# Substitutions in a minibinder against an Azospirillum OmpA family protein

The starting design is a helical minibinder of 75 residues that lays its second and third helices against an OmpA family protein from Azospirillum. All structures and outcomes described here come from computational predictions assessed at the interface, not from measurement.

Target sequence, possibly a single domain: PVAVPALPRPPPDPPVAALKAGLRAAFRINFDFNSARIRTDSRAVLDRIGAVMTAPEAVKARFRIVGHTDAVGGDAANRALSQRRADAVAEYLAERHGVRRDRLDTAGMGAREPLLPKKPKAAENRRVEIINLGG

Starting binder: MSEEAKRLLRRIDELIAEVRREAKATGDKLIQEFIEALINDATETAKKGISGKEAVIKALENYLKQVKASRKAQQ

Structure prediction before any mutation:
Amino acid sequence: PVAVPALPRPPPDPPVAALKAGLRAAFRINFDFNSARIRTDSRAVLDRIGAVMTAPEAVKARFRIVGHTDAVGGDAANRALSQRRADAVAEYLAERHGVRRDRLDTAGMGAREPLLPKKPKAAENRRVEIINLGG
Amino acid sequence: MSEEAKRLLRRIDELIAEVRREAKATGDKLIQEFIEALINDATETAKKGISGKEAVIKALENYLKQVKASRKAQQ
């Protein structure tokens, strides 16, 4: 850890600025097979994320939603599916929680960045990452 | 519960405690709420067998690695 000087140090970055360091968190959002339809058992997690994004201290922040698949299937199809899934999450947040769409950016990575690289076909690679882009 | 599952759960508990500690150190309620959403998702995923527990460990380790790298970059 960094030594704390005896003189007053600058205050830590504001919370939004700390999140601008590109910190990302992975959430396992479940979808129906080969579909962008969000399963009901993932709504609670998305609702909690939506509440965070709509909190007054967060309203100026922008977020990127990145979809990931496992390695089953072709690369082009997986990229398209992961993009559609990221879009579905963004639409859910916008429609259910009122997160303005201009605050949400989406991307699909297909199977390019597995969570478990030694198990590329594992279901656990199917996930959504949320990245705070700052305000 | 198998001995492997117990070992993985103990590791998950350690990682969650560390993630919470990092969030509290920021003094920022928004970061703390976001981390609690992450922990809630991890807890649900860990219920899905050994591979779920392994995935949670990897996700939490990846997050902590990012946080520690971010602090070093700001030194």

On the binder's helix 2, L30, E33 and F34 gather around target V52, A37 meets target R48, and F34 and D41 rest on target F27. On helix 3, E54 pairs with target K119, S51 hydrogen bonds to target E124, and Q66 reaches the backbone of target R24.

Residues belong to the binder unless marked as the target's. Each mutant is made from and compared with the baseline, the best design up to that point.

## L38W and D41S

Following L38W and D41S, predicted affinity decreases relative to the baseline. On helix 2, L38 only grazes target A26 and F27, whereas D41 lies against target F27 and V45 and hydrogen bonds to the backbone of target R28. The mutant cannot be placed reliably. Tryptophan may be too bulky, or serine too short to keep that bond.

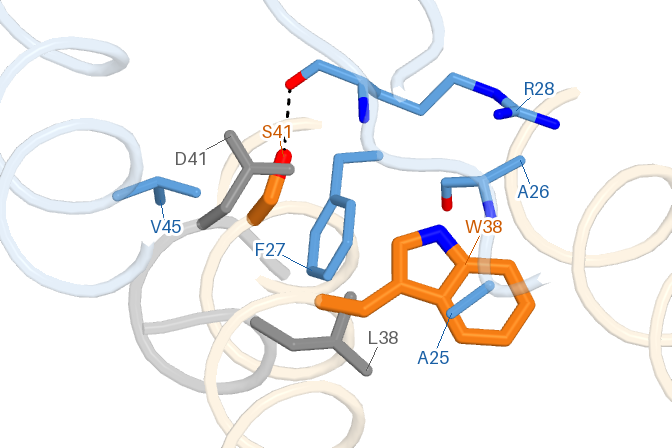
L38W and D41S beside target A26, F27, R28 and V45, with old side chains gray, new ones orange and target residues blue. Only one of the repeated predictions is pictured each time, with dashes for its possible hydrogen bonds; the text follows the consensus of the predictions, so the two can differ.

## A37E and V67A

When A37E and V67A are modeled, the complex is destabilized. A37 originally sits against target R48, and V67 on helix 3 brushes target L23. Glutamate could in principle pair with the arginine, but no dependable binding mode emerges, and the two substitutions cannot be separated.

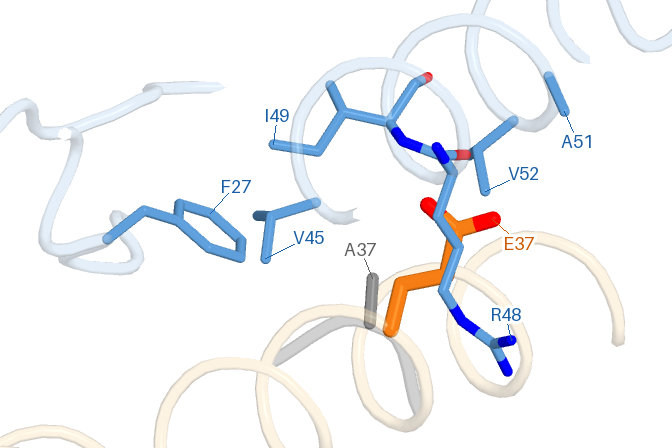
A37E, overlaid on the baseline pose, near target F27, R48 and V52.

## D41N and A55L

Carrying D41N and A55L, the predicted complex appears less stable than the baseline. D41 supplies the bond to the backbone of target R28, and A55 on helix 3 touches target E124. Asparagine can still form hydrogen bonds, while leucine demands more room than alanine, but the mutant's position is too uncertain to show which matters.

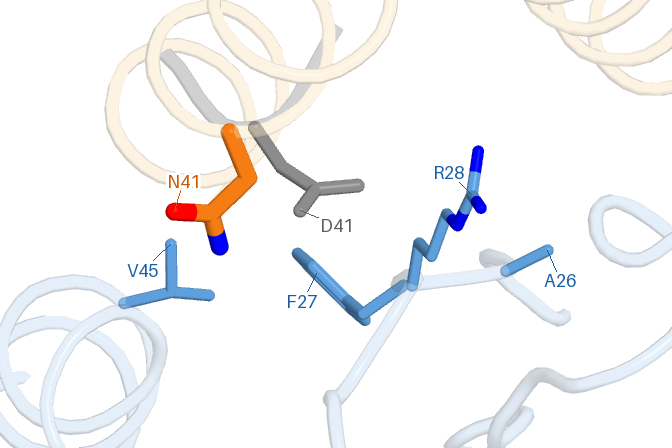
D41N, overlaid on the baseline pose, near target F27, R28 and V45.

## Q66L

Q66L is predicted to disfavor complex formation. The glutamine hydrogen bonds to the backbone of target R24, within a strand, which a leucine side chain cannot do. Although the new contacts are unresolved, this single substitution suggests that the polar link helps anchor helix 3.

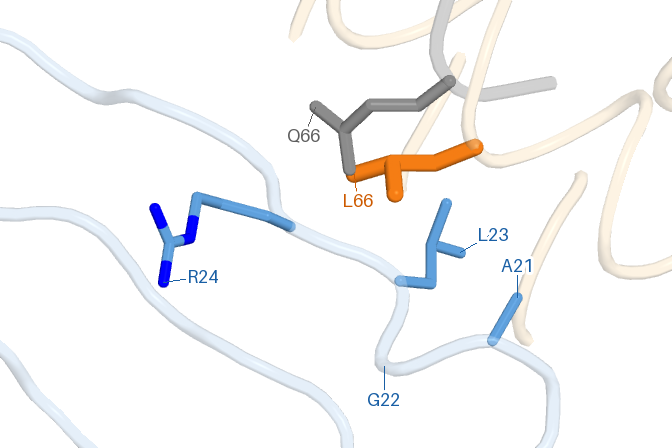
Q66L beside target G22, L23 and R24.

## A37D

With A37D, computed affinity falls below that of the baseline. Alanine fits against target R48, whereas the aspartate mutant finds no well-defined placement. An opposite charge near the arginine seems insufficient, perhaps because a carboxylate is costly to bury in so close a contact.

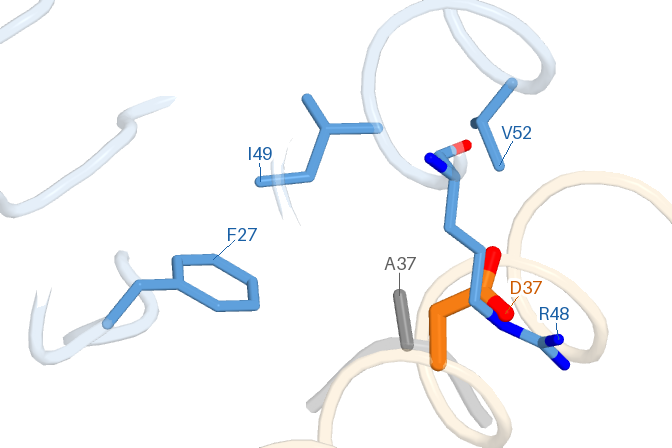
A37D, overlaid on the baseline pose, near target F27, R48, I49 and V52.

## E54N and Q75S

Modeling E54N with Q75S destabilizes the complex. E54 forms a salt bridge with target K119, while the terminal Q75 has no lasting partner. Losing the charge pair is the likelier cause, though neither substitution is tested alone and the mutant's arrangement is uncertain.

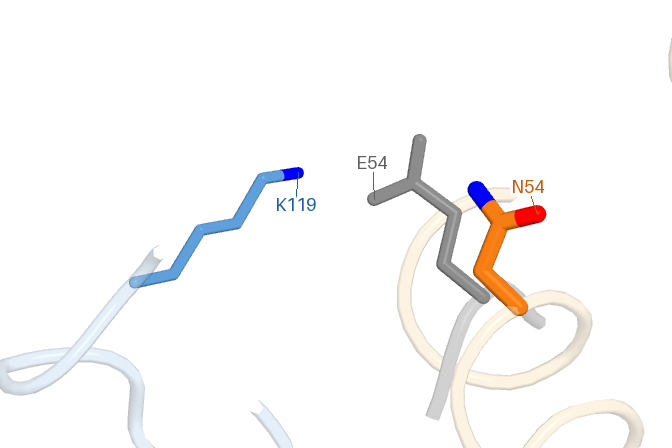
E54N beside target K119.

## D28P and L38E

With D28P and L38E, the modeled complex appears less stable than the baseline. D28 lies in a loop without consistent target contact, and L38 skims target A26 and F27. No trustworthy pose results. Proline may distort the loop, or glutamate may be poorly tolerated beside those nonpolar residues.

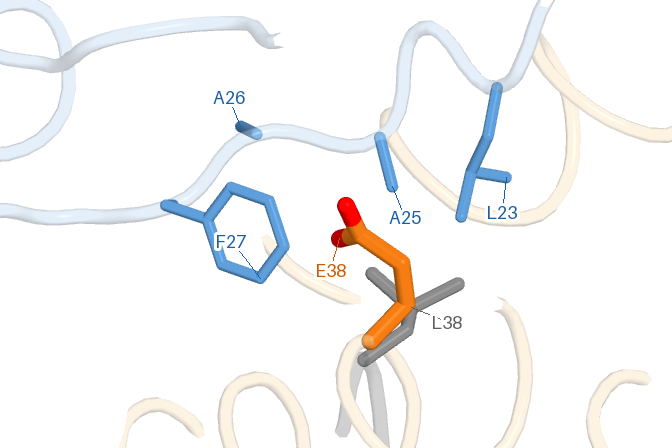
L38E near target L23, A25, A26 and F27.

## A37F and D41W

Together, A37F and D41W likely disfavor complex formation in the model. The original residues, a helical turn apart, cover target R48, F27 and V45. Two large rings could crowd this surface and sacrifice the bond to the backbone of target R28, although their contacts cannot be established.

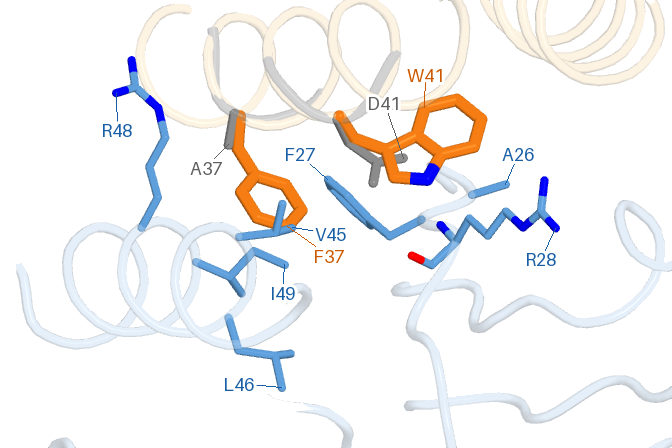
A37F and D41W, overlaid on the baseline pose, near target F27, R28, V45 and R48.

## L30P and D41L

After L30P and D41L, expected affinity decreases. The baseline has L30 against target V52 and A58, and D41 bonded to the backbone of target R28, but the mutant has no convincing fit. Either change could be responsible, since proline can disturb a helix and a leucine side chain cannot hydrogen bond.

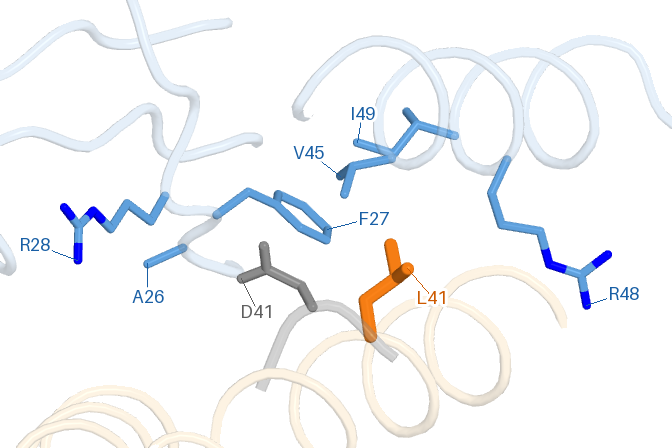
D41L near target F27, R28, V45 and R48.

## A37Y and Q66L

When A37Y and Q66L are modeled, the complex loses stability. They alter the residues facing target R48 and the backbone of target R24, leaving the binding geometry undetermined. Because Q66L is unfavorable alone, the result says little about tyrosine at position 37.

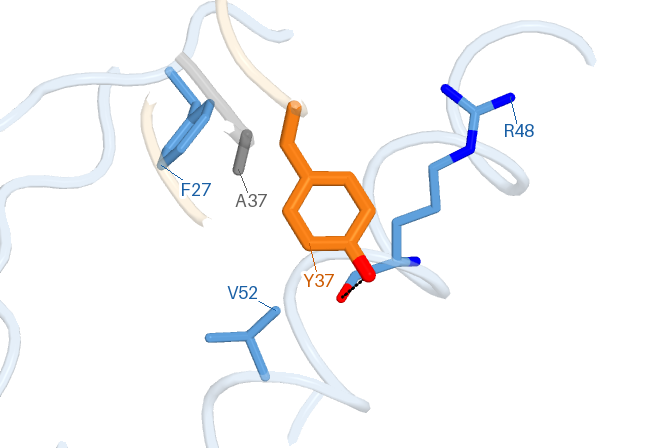
A37Y beside target F27, R48 and V52.

## F34Y and L38I

Carrying F34Y and L38I, the computed complex appears less stable, so the starting design remains the baseline. F34 contacts target F27 and V52, with L38 at the edge of that patch. The new pose is unreliable, but a buried hydroxyl or a β-branched residue within the helix could each carry a cost.

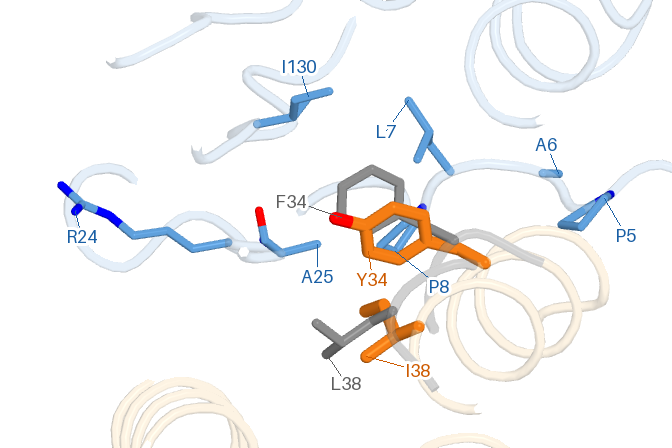
F34Y and L38I with target P5, A6, L7, P8, R24, A25 and I130.

## F34M and S51A

F34M and S51A are predicted to favor complex formation strongly, and both enter the baseline. M34 keeps the phenylalanine's contact with target F27 but not with target V52. A51 rests on target E124 where serine made a hydrogen bond, and Q66 now also nestles against target R24.

Flexible methionine may let the helices settle more closely, and alanine may steady the start of helix 3. The contacts alone do not explain so large a gain or assign it to either substitution.

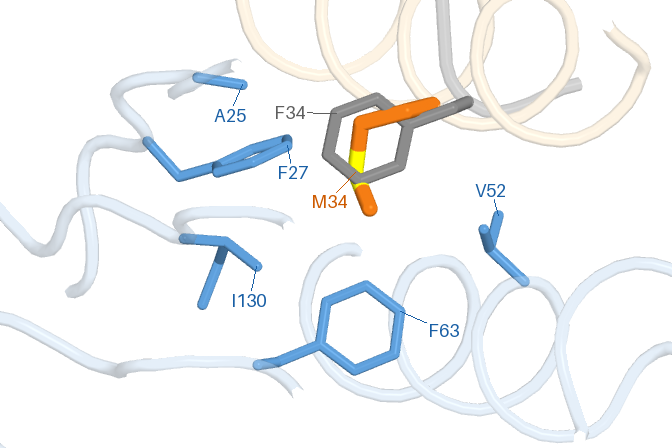
F34M among target A25, F27, V52, F63 and I130.

## D41N

Following D41N alone, predicted affinity increases over the new baseline, and the substitution is retained. N41 preserves the contacts with target F27 and V45 and the bond to the backbone of target R28, while M34 now reaches target V52. A neutral amide is plausibly easier to bury here than a carboxylate. The earlier loss with D41N and A55L may therefore reflect the leucine, although that mutant also had a different background.

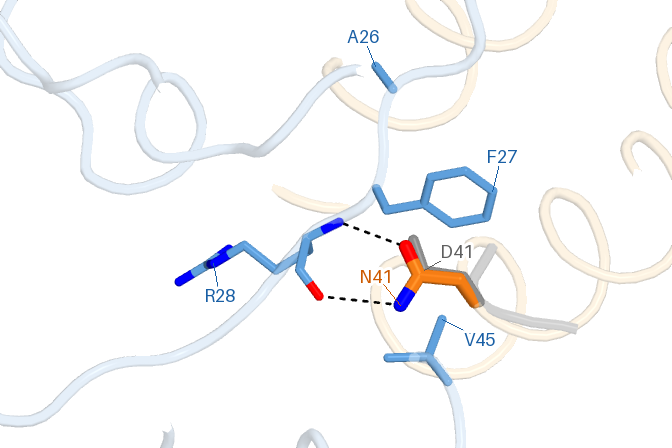
D41N beside target A26, F27, R28 and V45.

## A51L and Y63L

Modeling A51L and Y63L, both on helix 3, destabilizes the complex. L51 touches target K119 as well as target E124, and L38 gains contact with target A25 and A26. Position 63, however, exchanges target R24 and A25 for target L23. The added contacts may not repay the loss of the aromatic ring, or leucine may sit poorly between two charged residues.

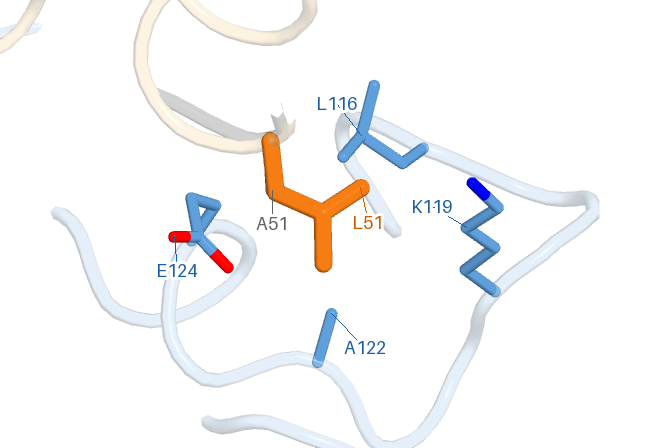
A51L near target L116, K119, A122 and E124.

## L30M and Q66Y

With L30M and Q66Y, the predicted complex appears far less stable than the baseline. There, L30 lies against target A58 and F63, while Q66 touches target L23 and R24 and bonds to the latter's backbone. The mutant lacks a credible pose. Loss of the glutamine's bond would agree with the Q66L result, but L30M may contribute too.

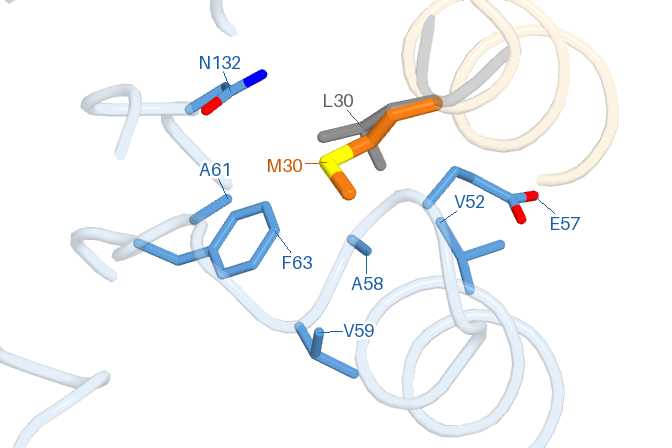
L30M, overlaid on the baseline pose, near target V52, A58 and F63.

## M34I and A37Q

M34I and A37Q are expected to disfavor complex formation strongly. M34 and A37 share target F27 and also meet target V52 and R48, respectively; their replacements cannot be located with confidence. Branched isoleucine may fail to follow methionine's path, and glutamine may overfill the space that alanine occupies.

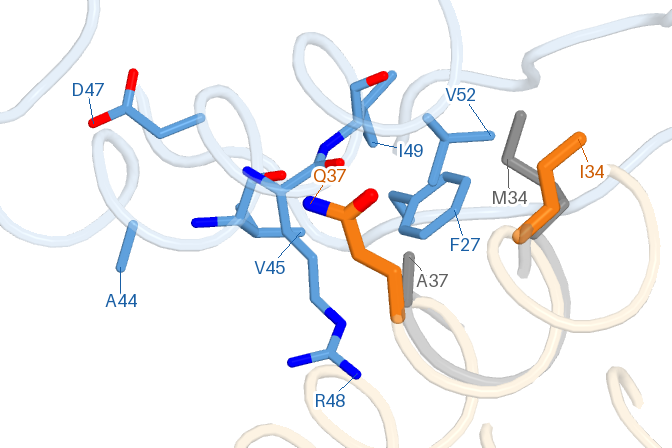
M34I and A37Q, overlaid on the baseline pose, near target F27, V45, R48 and V52.

## I35A and S70I

After I35A and S70I, computed affinity increases, and both join the baseline. Position 35 on helix 2 has no persistent target contact in either form. On helix 3, S70 only brushes target L23, whereas I70 lies against target L19 and K20. D28 and I31 also engage target K20, the former through a salt bridge.

In exchange, A37 loses its packing with target R48, as do Y63 and Q66 with target R24. Nonpolar coverage of the target helix by I70 is a plausible source of the gain, though I35A could act indirectly.

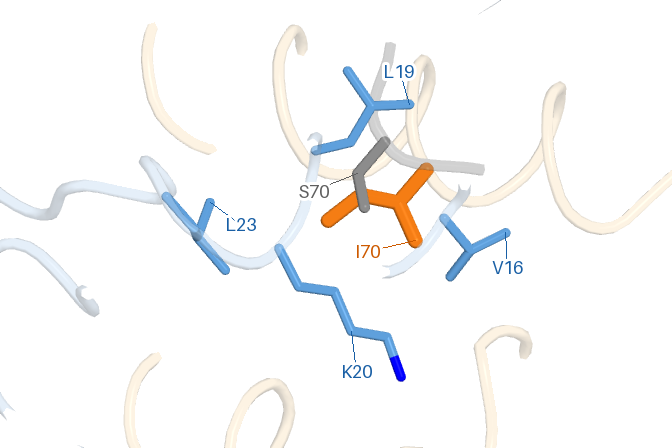
S70I beside target V16, L19, K20 and L23.

## K29F

When K29F is modeled, the stability of the complex is essentially unaffected, and the baseline keeps its lysine. At the start of helix 2, K29 touches target E57, and F29 adds target A55. M34 also reaches target I130, and A37 regains target R48. These extra contacts bring no clear benefit, for reasons they do not themselves reveal.

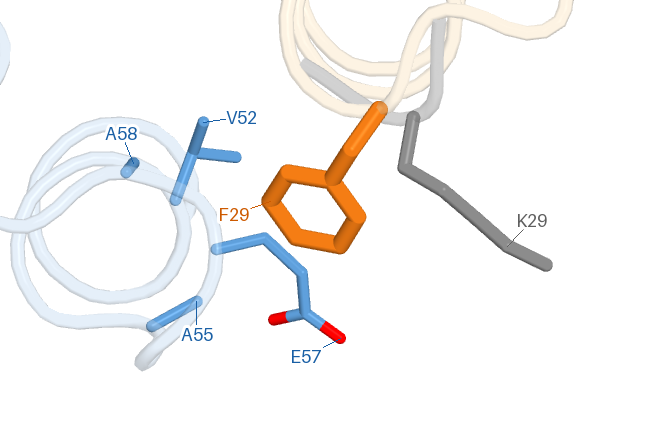
K29F near target V52, A55, E57 and A58.

## The final design and the target's preferences

The best design carries F34M, I35A, D41N, S51A and S70I. It is predicted to bind far better than the starting design, with a confidently modeled interface.

Final binder: MSEEAKRLLRRIDELIAEVRREAKATGDKLIQEMAEALINNATETAKKGIAGKEAVIKALENYLKQVKAIRKAQQ

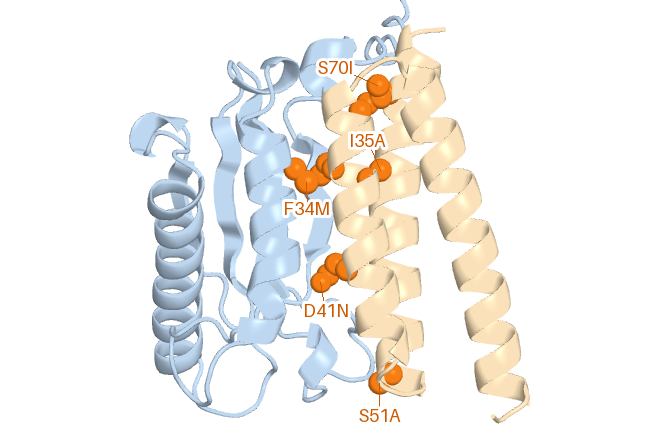
The whole final complex, with the target pale blue, the binder pale orange and side chains that differ from the start as orange spheres.

The predictions favor a helix 2 that surrounds target F27 with uncharged side chains of modest size: flexible methionine at 34, alanine at 37, leucine at 38 and asparagine at 41, whose amide bonds to the backbone of target R28. L30 extends this surface to target A58 and F63. Among the retained substitutions, only D41N shows its benefit in isolation.

On helix 3, they favor glutamine at 66 for the backbone of target R24 and, on evidence from paired substitutions, small residues at 51 and 55 against target E124, an acid at 54 for target K119, tyrosine at 63, and a nonpolar residue at 70 against target L19 and K20.

The modeled results argue against replacing Q66 or putting an acid at 37. More tentatively, they also discourage bulky residues at 37, 38 or 41, charge beside target F27, and proline near the start of helix 2.